Target, a macro domain-containing protein from Ruminococcus albus: MKNMIILKGDLLETPFEIIAHQVNCQGKMASGVAKQIRKKFPWAYSDYMSALEQHGADFMFGKSQIINQNGHTIFNIFGQYNYGYDGKQYTSYEDLESGFVEAINNYRKNIDIDISTQITVTIPYKIGCDRGGGDWSIVKAILESIEKLFNVVFVAYKLEQ

Starting design, an 81-residue minibinder: KELTEEEKEDLAEKKKEIKIARKKIVPAFKANGVPEKEIEKFLKYAAEFIETGNALEVALKLADLYLNQFKRKRARKEKKQ

The predicted pose of the binder on its target:
Amino acid sequence: MKNMIILKGDLLETPFEIIAHQVNCQGKMASGVAKQIRKKFPWAYSDYMSALEQHGADFMFGKSQIINQNGHTIFNIFGQYNYGYDGKQYTSYEDLESGFVEAINNYRKNIDIDISTQITVTIPYKIGCDRGGGDWSIVKAILESIEKLFNVVFVAYKLEQ
Amino acid sequence: KELTEEEKEDLAEKKKEIKIARKKIVPAFKANGVPEKEIEKFLKYAAEFIETGNALEVALKLADLYLNQFKRKRARKEKKQ
């Protein structure tokens, strides 16, 4: 079985179309990768806020958004309900998985391709594991299962500090 | 200001790897119809990628994934026409 591709680089400079990240259901993209995505792709932030305003947190939890503009596609994955800066776990593994699967399936539907067509999804290294408080070994295993079951290649960008 | 001998050797090795990447990527991209402007853009990314310290083999894997993306987008464009 192939391992997830983990590399050094800036996710926001990827040559690949699809950038996925985890969002909360409380309308905040104020820190970490989410803040940088808000700055570079403000239209993804606008749609994130509009969805929460229209549908509410309970509806969006475990779901996803696909926002396509200017040759970029952003997946907002609603894998956490709340947020915090206290080190607690806010990431729901089940809802993170559900959100990713939904986004992948809907993306394929939107562009009229099926599972036989492999797609590349770029993500931040340790998605859901910093402020979300998730365990990377668990999140990585979930994503590698998605690679196998849904014919996806994840490329995780590790920003060196 | 002046680089150490170790730093000079590292830079020379990265320059060699960038040349290898170009020699492998360009023919593969041209054979698949990637426009020259897009090839140049990807080669710039690949060079920066190697300079950041990523392995040549990873850069070549990214080139293969990029070709898959290019083919998918081209097929979709032709379907819409």
């Amino acid at each position: 079985m192939k391992n997830m591709i983990i590399l050094k680089g800036d996710l926001l400079e990827t040559p690949f179309e699809i950038i996925a990240h985890q969002v909360n259901c409380q309308g905040k993209m104020a820190s970490g990768v989410a803040k940088q995505i808000r700055k570079k792709f403000p239209w993804a932030y606008s749609d994130y806020m509009s969805a929460l305003e229209q549908h509410g947190a309970d509806f969006m939890f475990g779901k996803s958004q696909i926002i396509n503009q200017n040759g970029h596609t952003i997946f907002n994955i609603f894998g956490q309900y709340n947020y915090g800066y206290d080190g607690k776990q806010y990431t729901s593994y089940e809802d993170l998985e559900s959100g990713f699967v939904e986004a992948i399936n809907n993306y394929r539907k939107n562009i009229d391709i099926d599972i036989s067509t492999q797609i590349t999804v770029t993500i931040p290294y340790k998605i859901g594991c910093d402020r979300g408080g998730g365990d990377w070994s668990i999140v990585k295993a979930i994503l590698e299962s998605i690679e196998k079951l849904f014919n996806v290649v994840f490329v995780a960008y590790k920003l060196e500090q | 200001k002046e680089l150490t001998e170790e730093e000079k050797e590292d830079l020379a090795e990265k320059k060699k790897e960038i040349k290898i990447a170009r020699k492998k990527i360009v023919p593969a991209f041209k054979a698949n119809g990637v426009p020259e402007k897009e090839i140049e853009k990807f080669l710039k990314y690949a060079a920066e990628f190697i300079e950041t310290g990523n392995a040549l083999e990873v850069a070549l894997k990214l080139a293969d994934l990029y070709l898959n993306q290019f083919k998918r987008k081209r097929a979709r464009k032709e379907k819409k026409q």

The site combines target strand residues, including Leu7, Lys8, Val153, Val155 and Tyr157, with a loop carrying Pro15, Phe16 and Glu17. The binder meets it with helices 2 and 3 and the loop between them, and the end of helix 3 reaches target Ile111 and Asp112. All structures, and every verdict on whether a mutation helps binding, are computed rather than measured.

## Variant 1: positions 61 and 73

Two mutations enter helix 3: Lys61 to Arg and Lys73 to His. Lys61 has no consistent partner, while Lys73 rests against target Glu17. The pair is computed to be favorable and becomes the running best. Arg61 lies against target Ile5, despite the nearby positive charge of target Lys2, and His73 adds a hydrogen bond to its contact with Glu17. Either gain could be responsible.

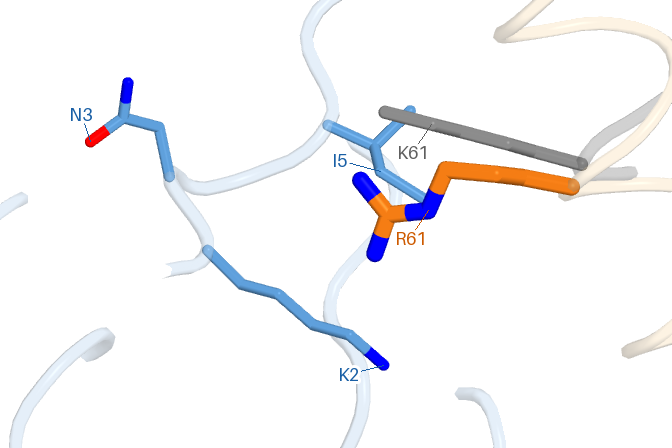
Lys61 to Arg, with the old side chain gray, the new one orange, and target Lys2, Asn3 and Ile5 blue. These views use one predicted model apiece and draw its polar contacts as dashes; a bond that most other predictions lack is treated as absent in the text.

## Variant 2: position 45

Tyr45 to Phe changes a helix 2 residue that covers target Pro15 and hydrogen-bonds to target Tyr157. The mutation is computed to be unfavorable and is dropped. Phe still meets Pro15 but lacks the hydroxyl, so the missing bond is the likely cost.

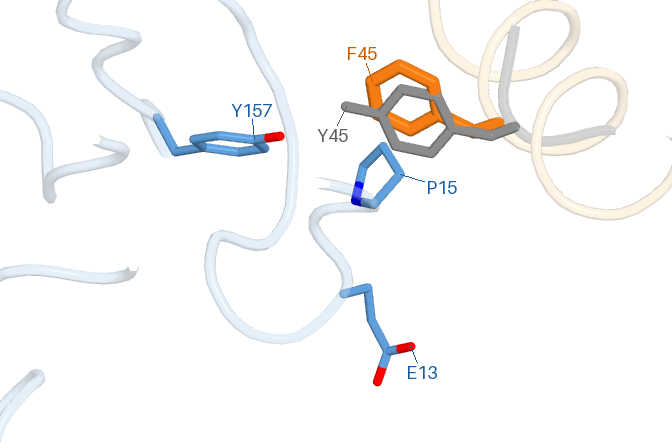
Tyr45 to Phe, with target Glu13, Pro15 and Tyr157.

## Variant 3: positions 54 and 62

Asn54 to Phe comes with Leu62 to Tyr. The loop residue Asn54 hydrogen-bonds to the backbone of target Lys8, and Leu62, in helix 3, sits among target Leu7, Phe16 and Val155. Computed to be strongly unfavorable, the pair is discarded. The binder cannot be placed reliably, so its new contacts are unknown. Tyr may crowd the hydrophobic patch, or replacing Asn may unsettle the loop.

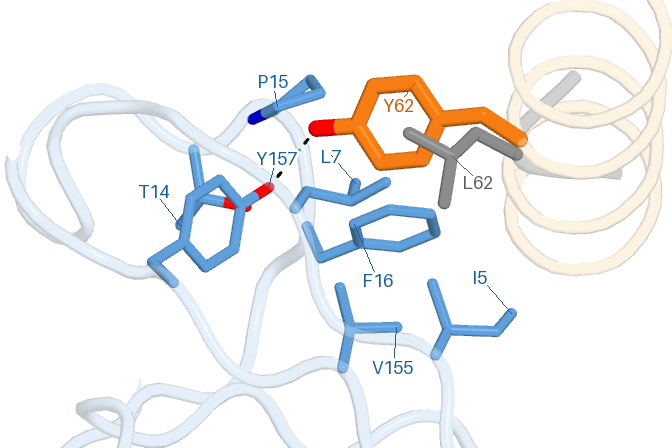
Leu62 to Tyr, with target residues including Leu7, Phe16 and Val155.

## Variant 4: position 79

Near the end of helix 3, Lys79 to Asn replaces the salt-bridge partner of target Asp112. The computed effect is neutral, and Lys stays. Asn makes no lasting contact, while binder Arg76 gains a hydrogen bond to the backbone of target Ile111. The bridge may matter little, or the new bond may offset its loss.

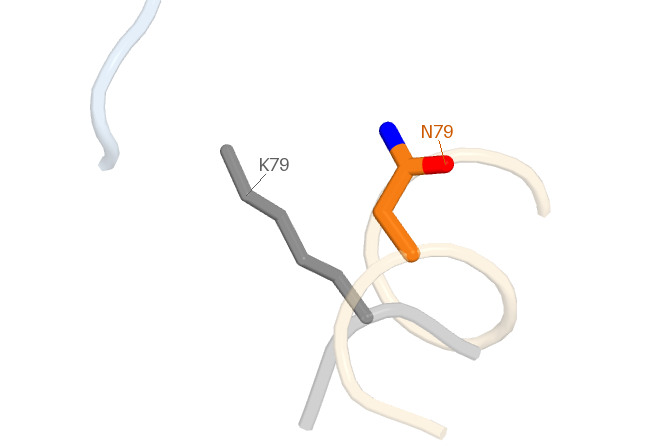
Lys79 to Asn, with the old binder overlaid on the new pose and no target residue near enough to draw.

## Variant 5: position 58

Val58 to Thr alters a helix 3 residue that only grazes target Ile5 in the running best. This is computed to be favorable and is carried forward. Thr, similar in shape but more polar, touches Ile5 just as lightly, so the contacts do not explain the gain.

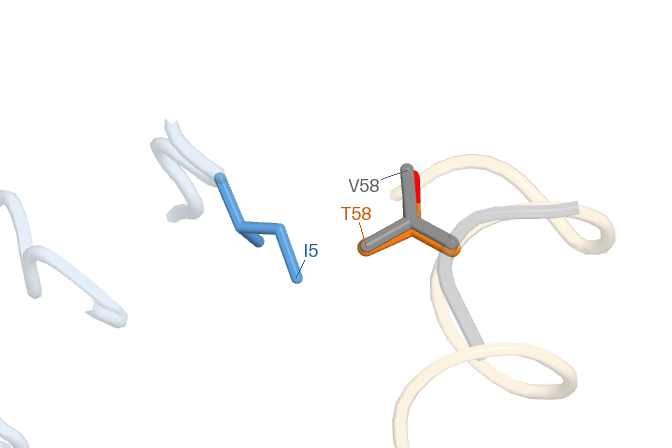
Val58 to Thr, beside target Ile5.

## Variant 6: position 66

Tyr66 to Arg replaces a helix 3 ring lying against target Pro15 and Phe16. The exchange is computed to be unfavorable, so Tyr remains. Arg touches both residues and hydrogen-bonds to the Pro15 backbone, but binder Gln69 loses its own bond there. Arg may merely displace a useful bond while putting charge on a nonpolar surface.

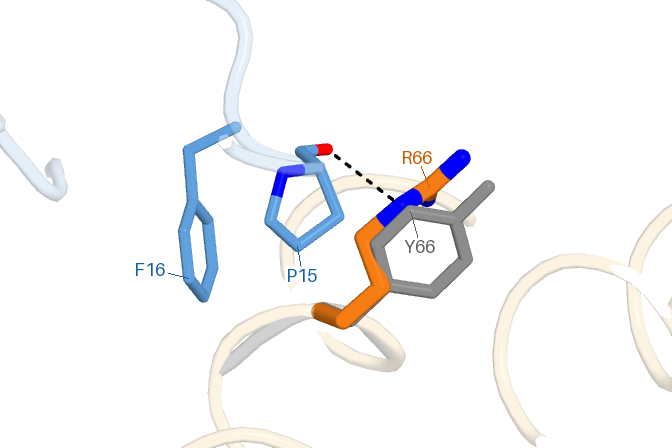
Tyr66 to Arg, with target Pro15 and Phe16.

## Variant 7: position 62

Leu62 to Met varies the side chain facing target Leu7, Phe16 and Val155. It is computed to make little difference, and Leu is retained. Met reaches the same residues, suggesting that a flexible hydrophobic chain of similar size serves equally well.

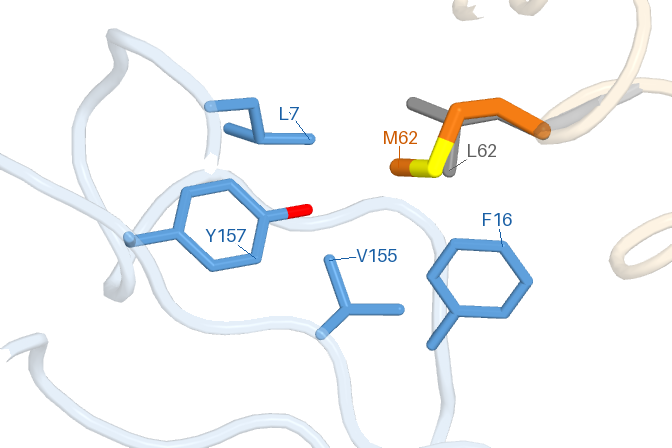
Leu62 to Met, among target Leu7, Phe16, Val155 and Tyr157.

## Variant 8: position 66

Tyr66 to Phe removes the hydroxyl from the ring on target Pro15 and Phe16. With a neutral computed result, the running best stands. Phe preserves both contacts, so the ring appears to be the useful part here.

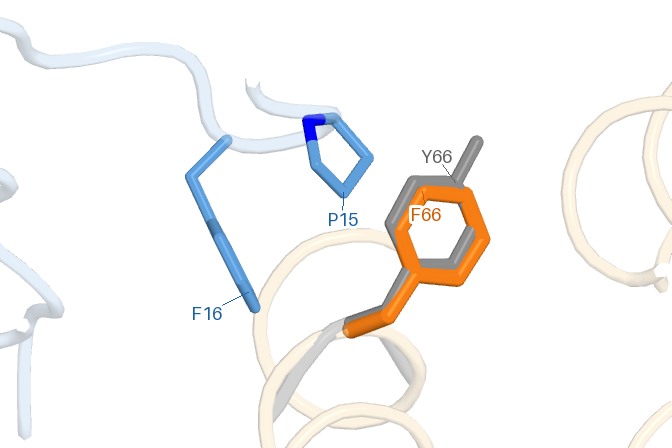
Tyr66 to Phe, against target Pro15 and Phe16.

## Variant 9: position 45

Tyr45 to Phe is now made with Thr58 in place, where Tyr still contacts target Pro15 and bonds to target Tyr157. It is computed to be strongly unfavorable and is rejected. The Pro15 contact survives, but the Tyr157 bond goes. Binder Gln69 also loses its bond to the Pro15 backbone, and binder Thr52 leaves target Lys8. The hydroxyl may therefore help seat the wider interface.

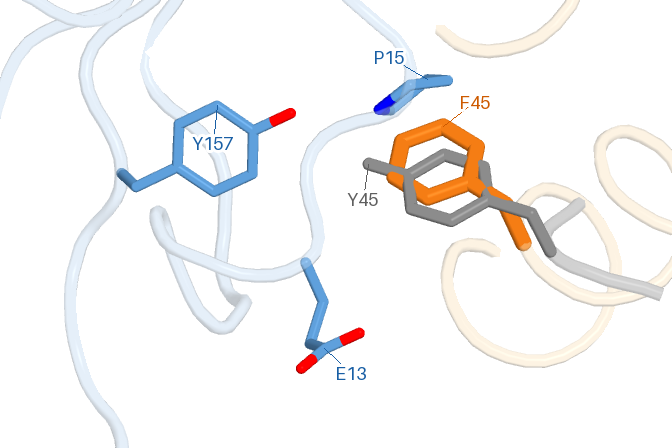
Tyr45 to Phe, near target Glu13, Pro15 and Tyr157.

## Variant 10: position 65

In helix 3, Leu65 to Thr changes a residue nestled against target Phe16 and Val153. The variant is computed to be strongly unfavorable, and Leu stays. Thr keeps both partners, and binder Arg61 and Asn68 even gain hydrogen bonds to the target's Asn3 backbone and Gln118, respectively. A short, polar, beta-branched residue probably fills this hydrophobic spot poorly and supports the helix less well.

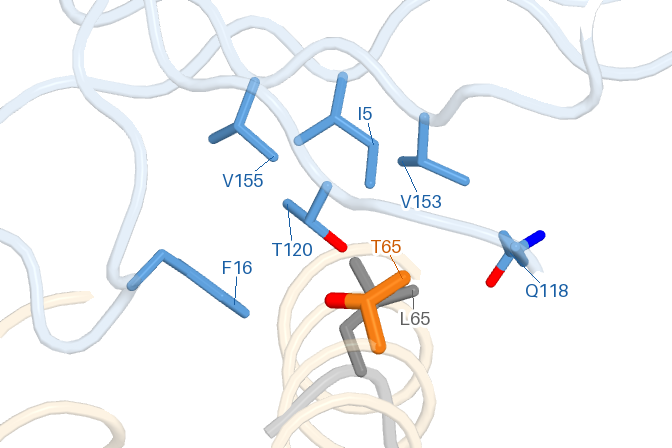
Leu65 to Thr, with target residues including Phe16, Gln118 and Val153.

## Variant 11: position 49

Phe49 to Thr replaces a helix 2 ring that leans on target Leu7. Computed to be favorable, it joins the running best. Thr contacts target Leu7 and Lys8, and its backbone hydrogen-bonds to that of Lys8. Binder Glu51 now meets Lys8 and forms a salt bridge with target Lys158, while binder Tyr45 settles against target Tyr157. Some contacts lapse, including the bond from binder Asn54 to Lys8. The smaller side chain plausibly lets the main chain approach the target strand.

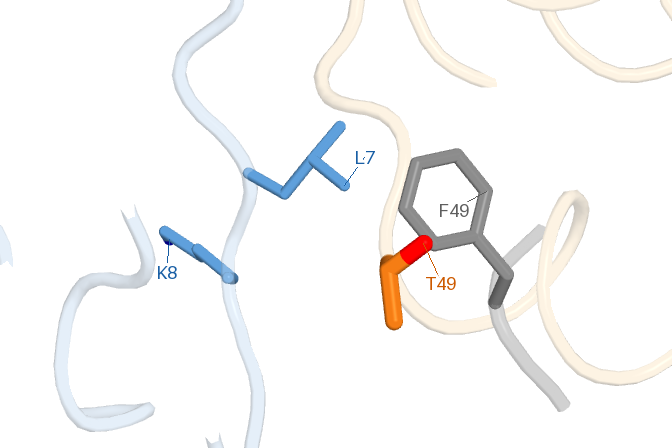
Phe49 to Thr, beside target Leu7 and Lys8.

## Variant 12: positions 45 and 48

Helix 2 receives Tyr45 to His and Glu48 to Asp. Tyr45 contacts target Pro15 and Tyr157, bonding to the latter, while Glu48 only brushes target Lys8. Together they are computed to be neutral, and neither is kept. Asp remains marginal, and His reproduces the contacts of Tyr, hydrogen bond included. This fits a preference for a ring with a polar group.

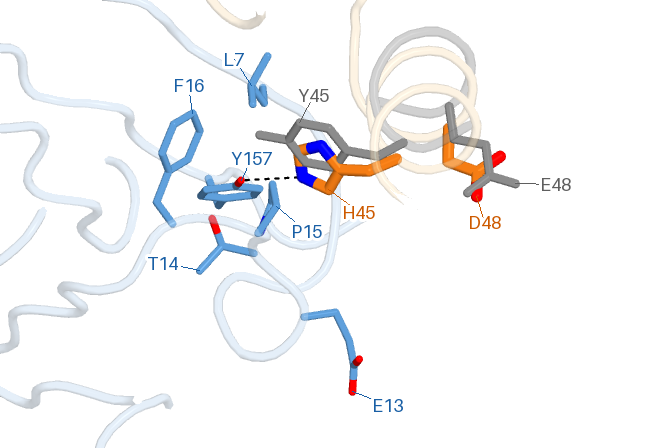
Tyr45 to His and Glu48 to Asp, with target residues including Pro15 and Tyr157.

## Variant 13: position 65

Leu65 to Met lengthens the side chain on target Phe16 and Val153. Predicted binding is essentially unchanged, leaving Leu in place. Met additionally reaches target Ile5 and Thr120, but binder Leu62 loses target Val155. Hydrophobic contact seems to be redistributed without net benefit.

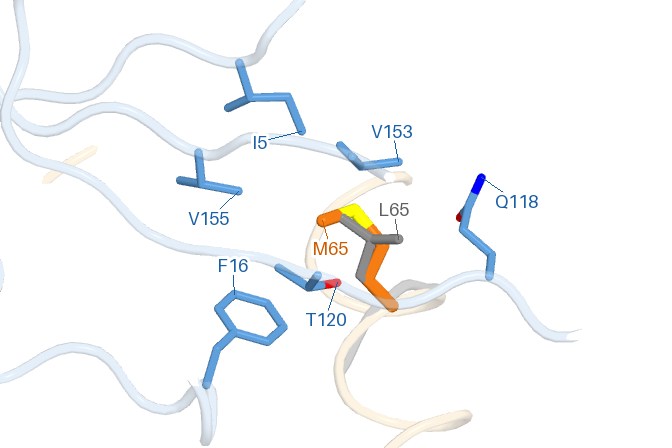
Leu65 to Met, with target residues including Ile5, Phe16, Thr120 and Val153.

## Variant 14: position 49

Thr49 to Lys changes the residue that touches target Leu7 and Lys8 and pairs with the Lys8 backbone. The computed outcome is unfavorable, so Thr is retained. The new Lys only skims target Leu7, Lys8 and Gly9, and both the backbone bond and the salt bridge from binder Glu51 disappear. Its length, or its positive charge near target Lys8, may prevent a close approach.

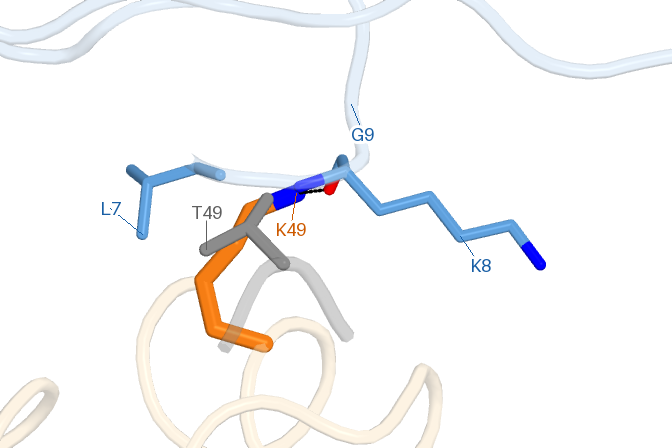
Thr49 to Lys, with target Leu7, Lys8 and Gly9.

## Variant 15: position 72

Arg72 to Leu replaces a helix 3 residue now only loosely in touch with target Ile111, Ile113, Thr117 and Gln118. The mutation is computed to be neutral and is not adopted. Leu rests on Ile111, and binder Arg76 gains a salt bridge with target Glu17 as binder His73 loses its packing there. The charge at position 72 appears dispensable.

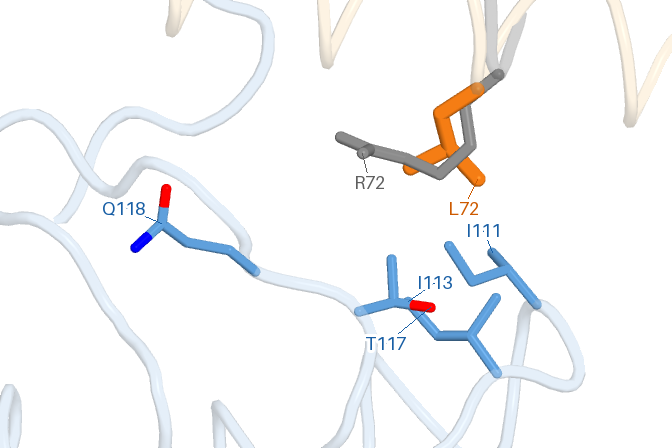
Arg72 to Leu, with target Ile111, Ile113, Thr117 and Gln118.

## Variant 16: positions 65 and 73

Leu65 to His is paired with His73 to Lys. Leu65 sits on target Phe16 and Val153, and His73 touches and hydrogen-bonds to target Glu17. The combination is computed to be unfavorable and is set aside. His65 keeps the same neighbors, while Lys73 forms a salt bridge with Glu17. Polarity at position 65 is a plausible cause, as with Thr, but the two effects cannot be separated.

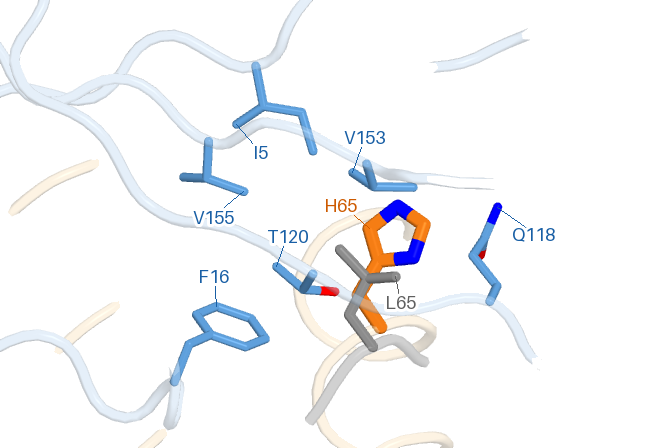
Leu65 to His, with target residues including Phe16 and Val153.

## Variant 17: positions 50 and 72

Ile50 to Met accompanies Arg72 to Pro. Ile50, in the binder loop, grazes target Leu7, and Arg72 lightly touches the target around Ile111 and Thr117. This variant is computed to be strongly unfavorable, and the running best holds. Met only brushes target Leu7 and Lys8, and Pro has no stable contact. Binder Tyr66 loses target Phe16, and binder His73 loses its bond to target Glu17. Since Leu is tolerated at position 72, proline distorting helix 3 is the likelier cause, though Met may contribute.

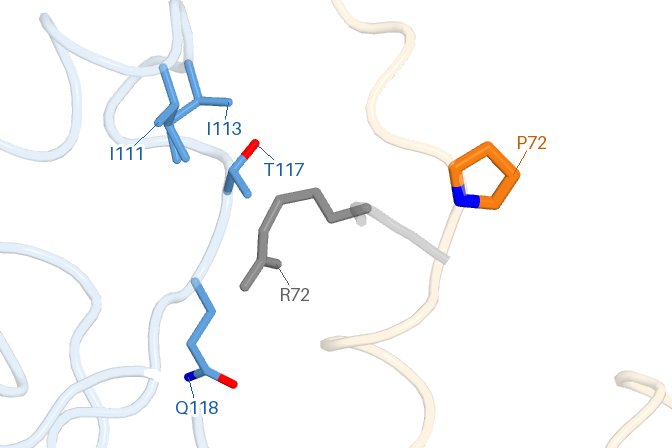
Arg72 to Pro, with target Ile111, Ile113, Thr117 and Gln118.

## The overall best and what the target wants

The overall best is variant 11: KELTEEEKEDLAEKKKEIKIARKKIVPAFKANGVPEKEIEKFLKYAAETIETGNALETALRLADLYLNQFKRHRARKEKKQ

It carries Phe49 to Thr, Val58 to Thr, Lys61 to Arg and Lys73 to His. It is computed to be far more favorable than the start, and its interface is predicted with confidence.

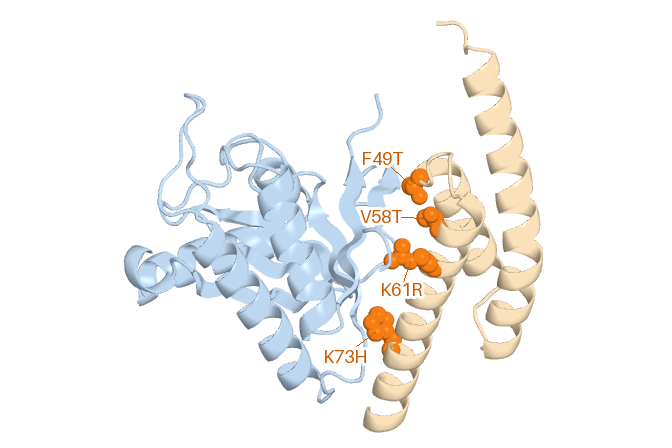
The final complex, with the target pale blue, the binder pale orange and side chains that differ from the start as orange spheres.

The predictions favor a hydrophobic center around target Phe16, with Leu or Met at binder positions 62 and 65 and an aromatic ring at 66. Beside it, binder Gln69 bonds to the backbone of target Pro15 and Glu17. Position 45 does best with a ring that can hydrogen-bond to target Tyr157, either Tyr or apparently His. At 49, the compact Thr is preferred, probably because it allows backbone pairing with target Lys8 and brings binder Glu51 to target Lys158. Thr58 is favored for unclear reasons, and Arg61 and His73 are supported only as a pair. The charges at 72 and 79 seem optional.

The predictions argue against Phe at 45, Phe or Lys at 49, Thr at 65 and Arg at 66. Phe at 54, Tyr at 62, His at 65 and Pro at 72 are also suspect, although each appears only alongside another mutation.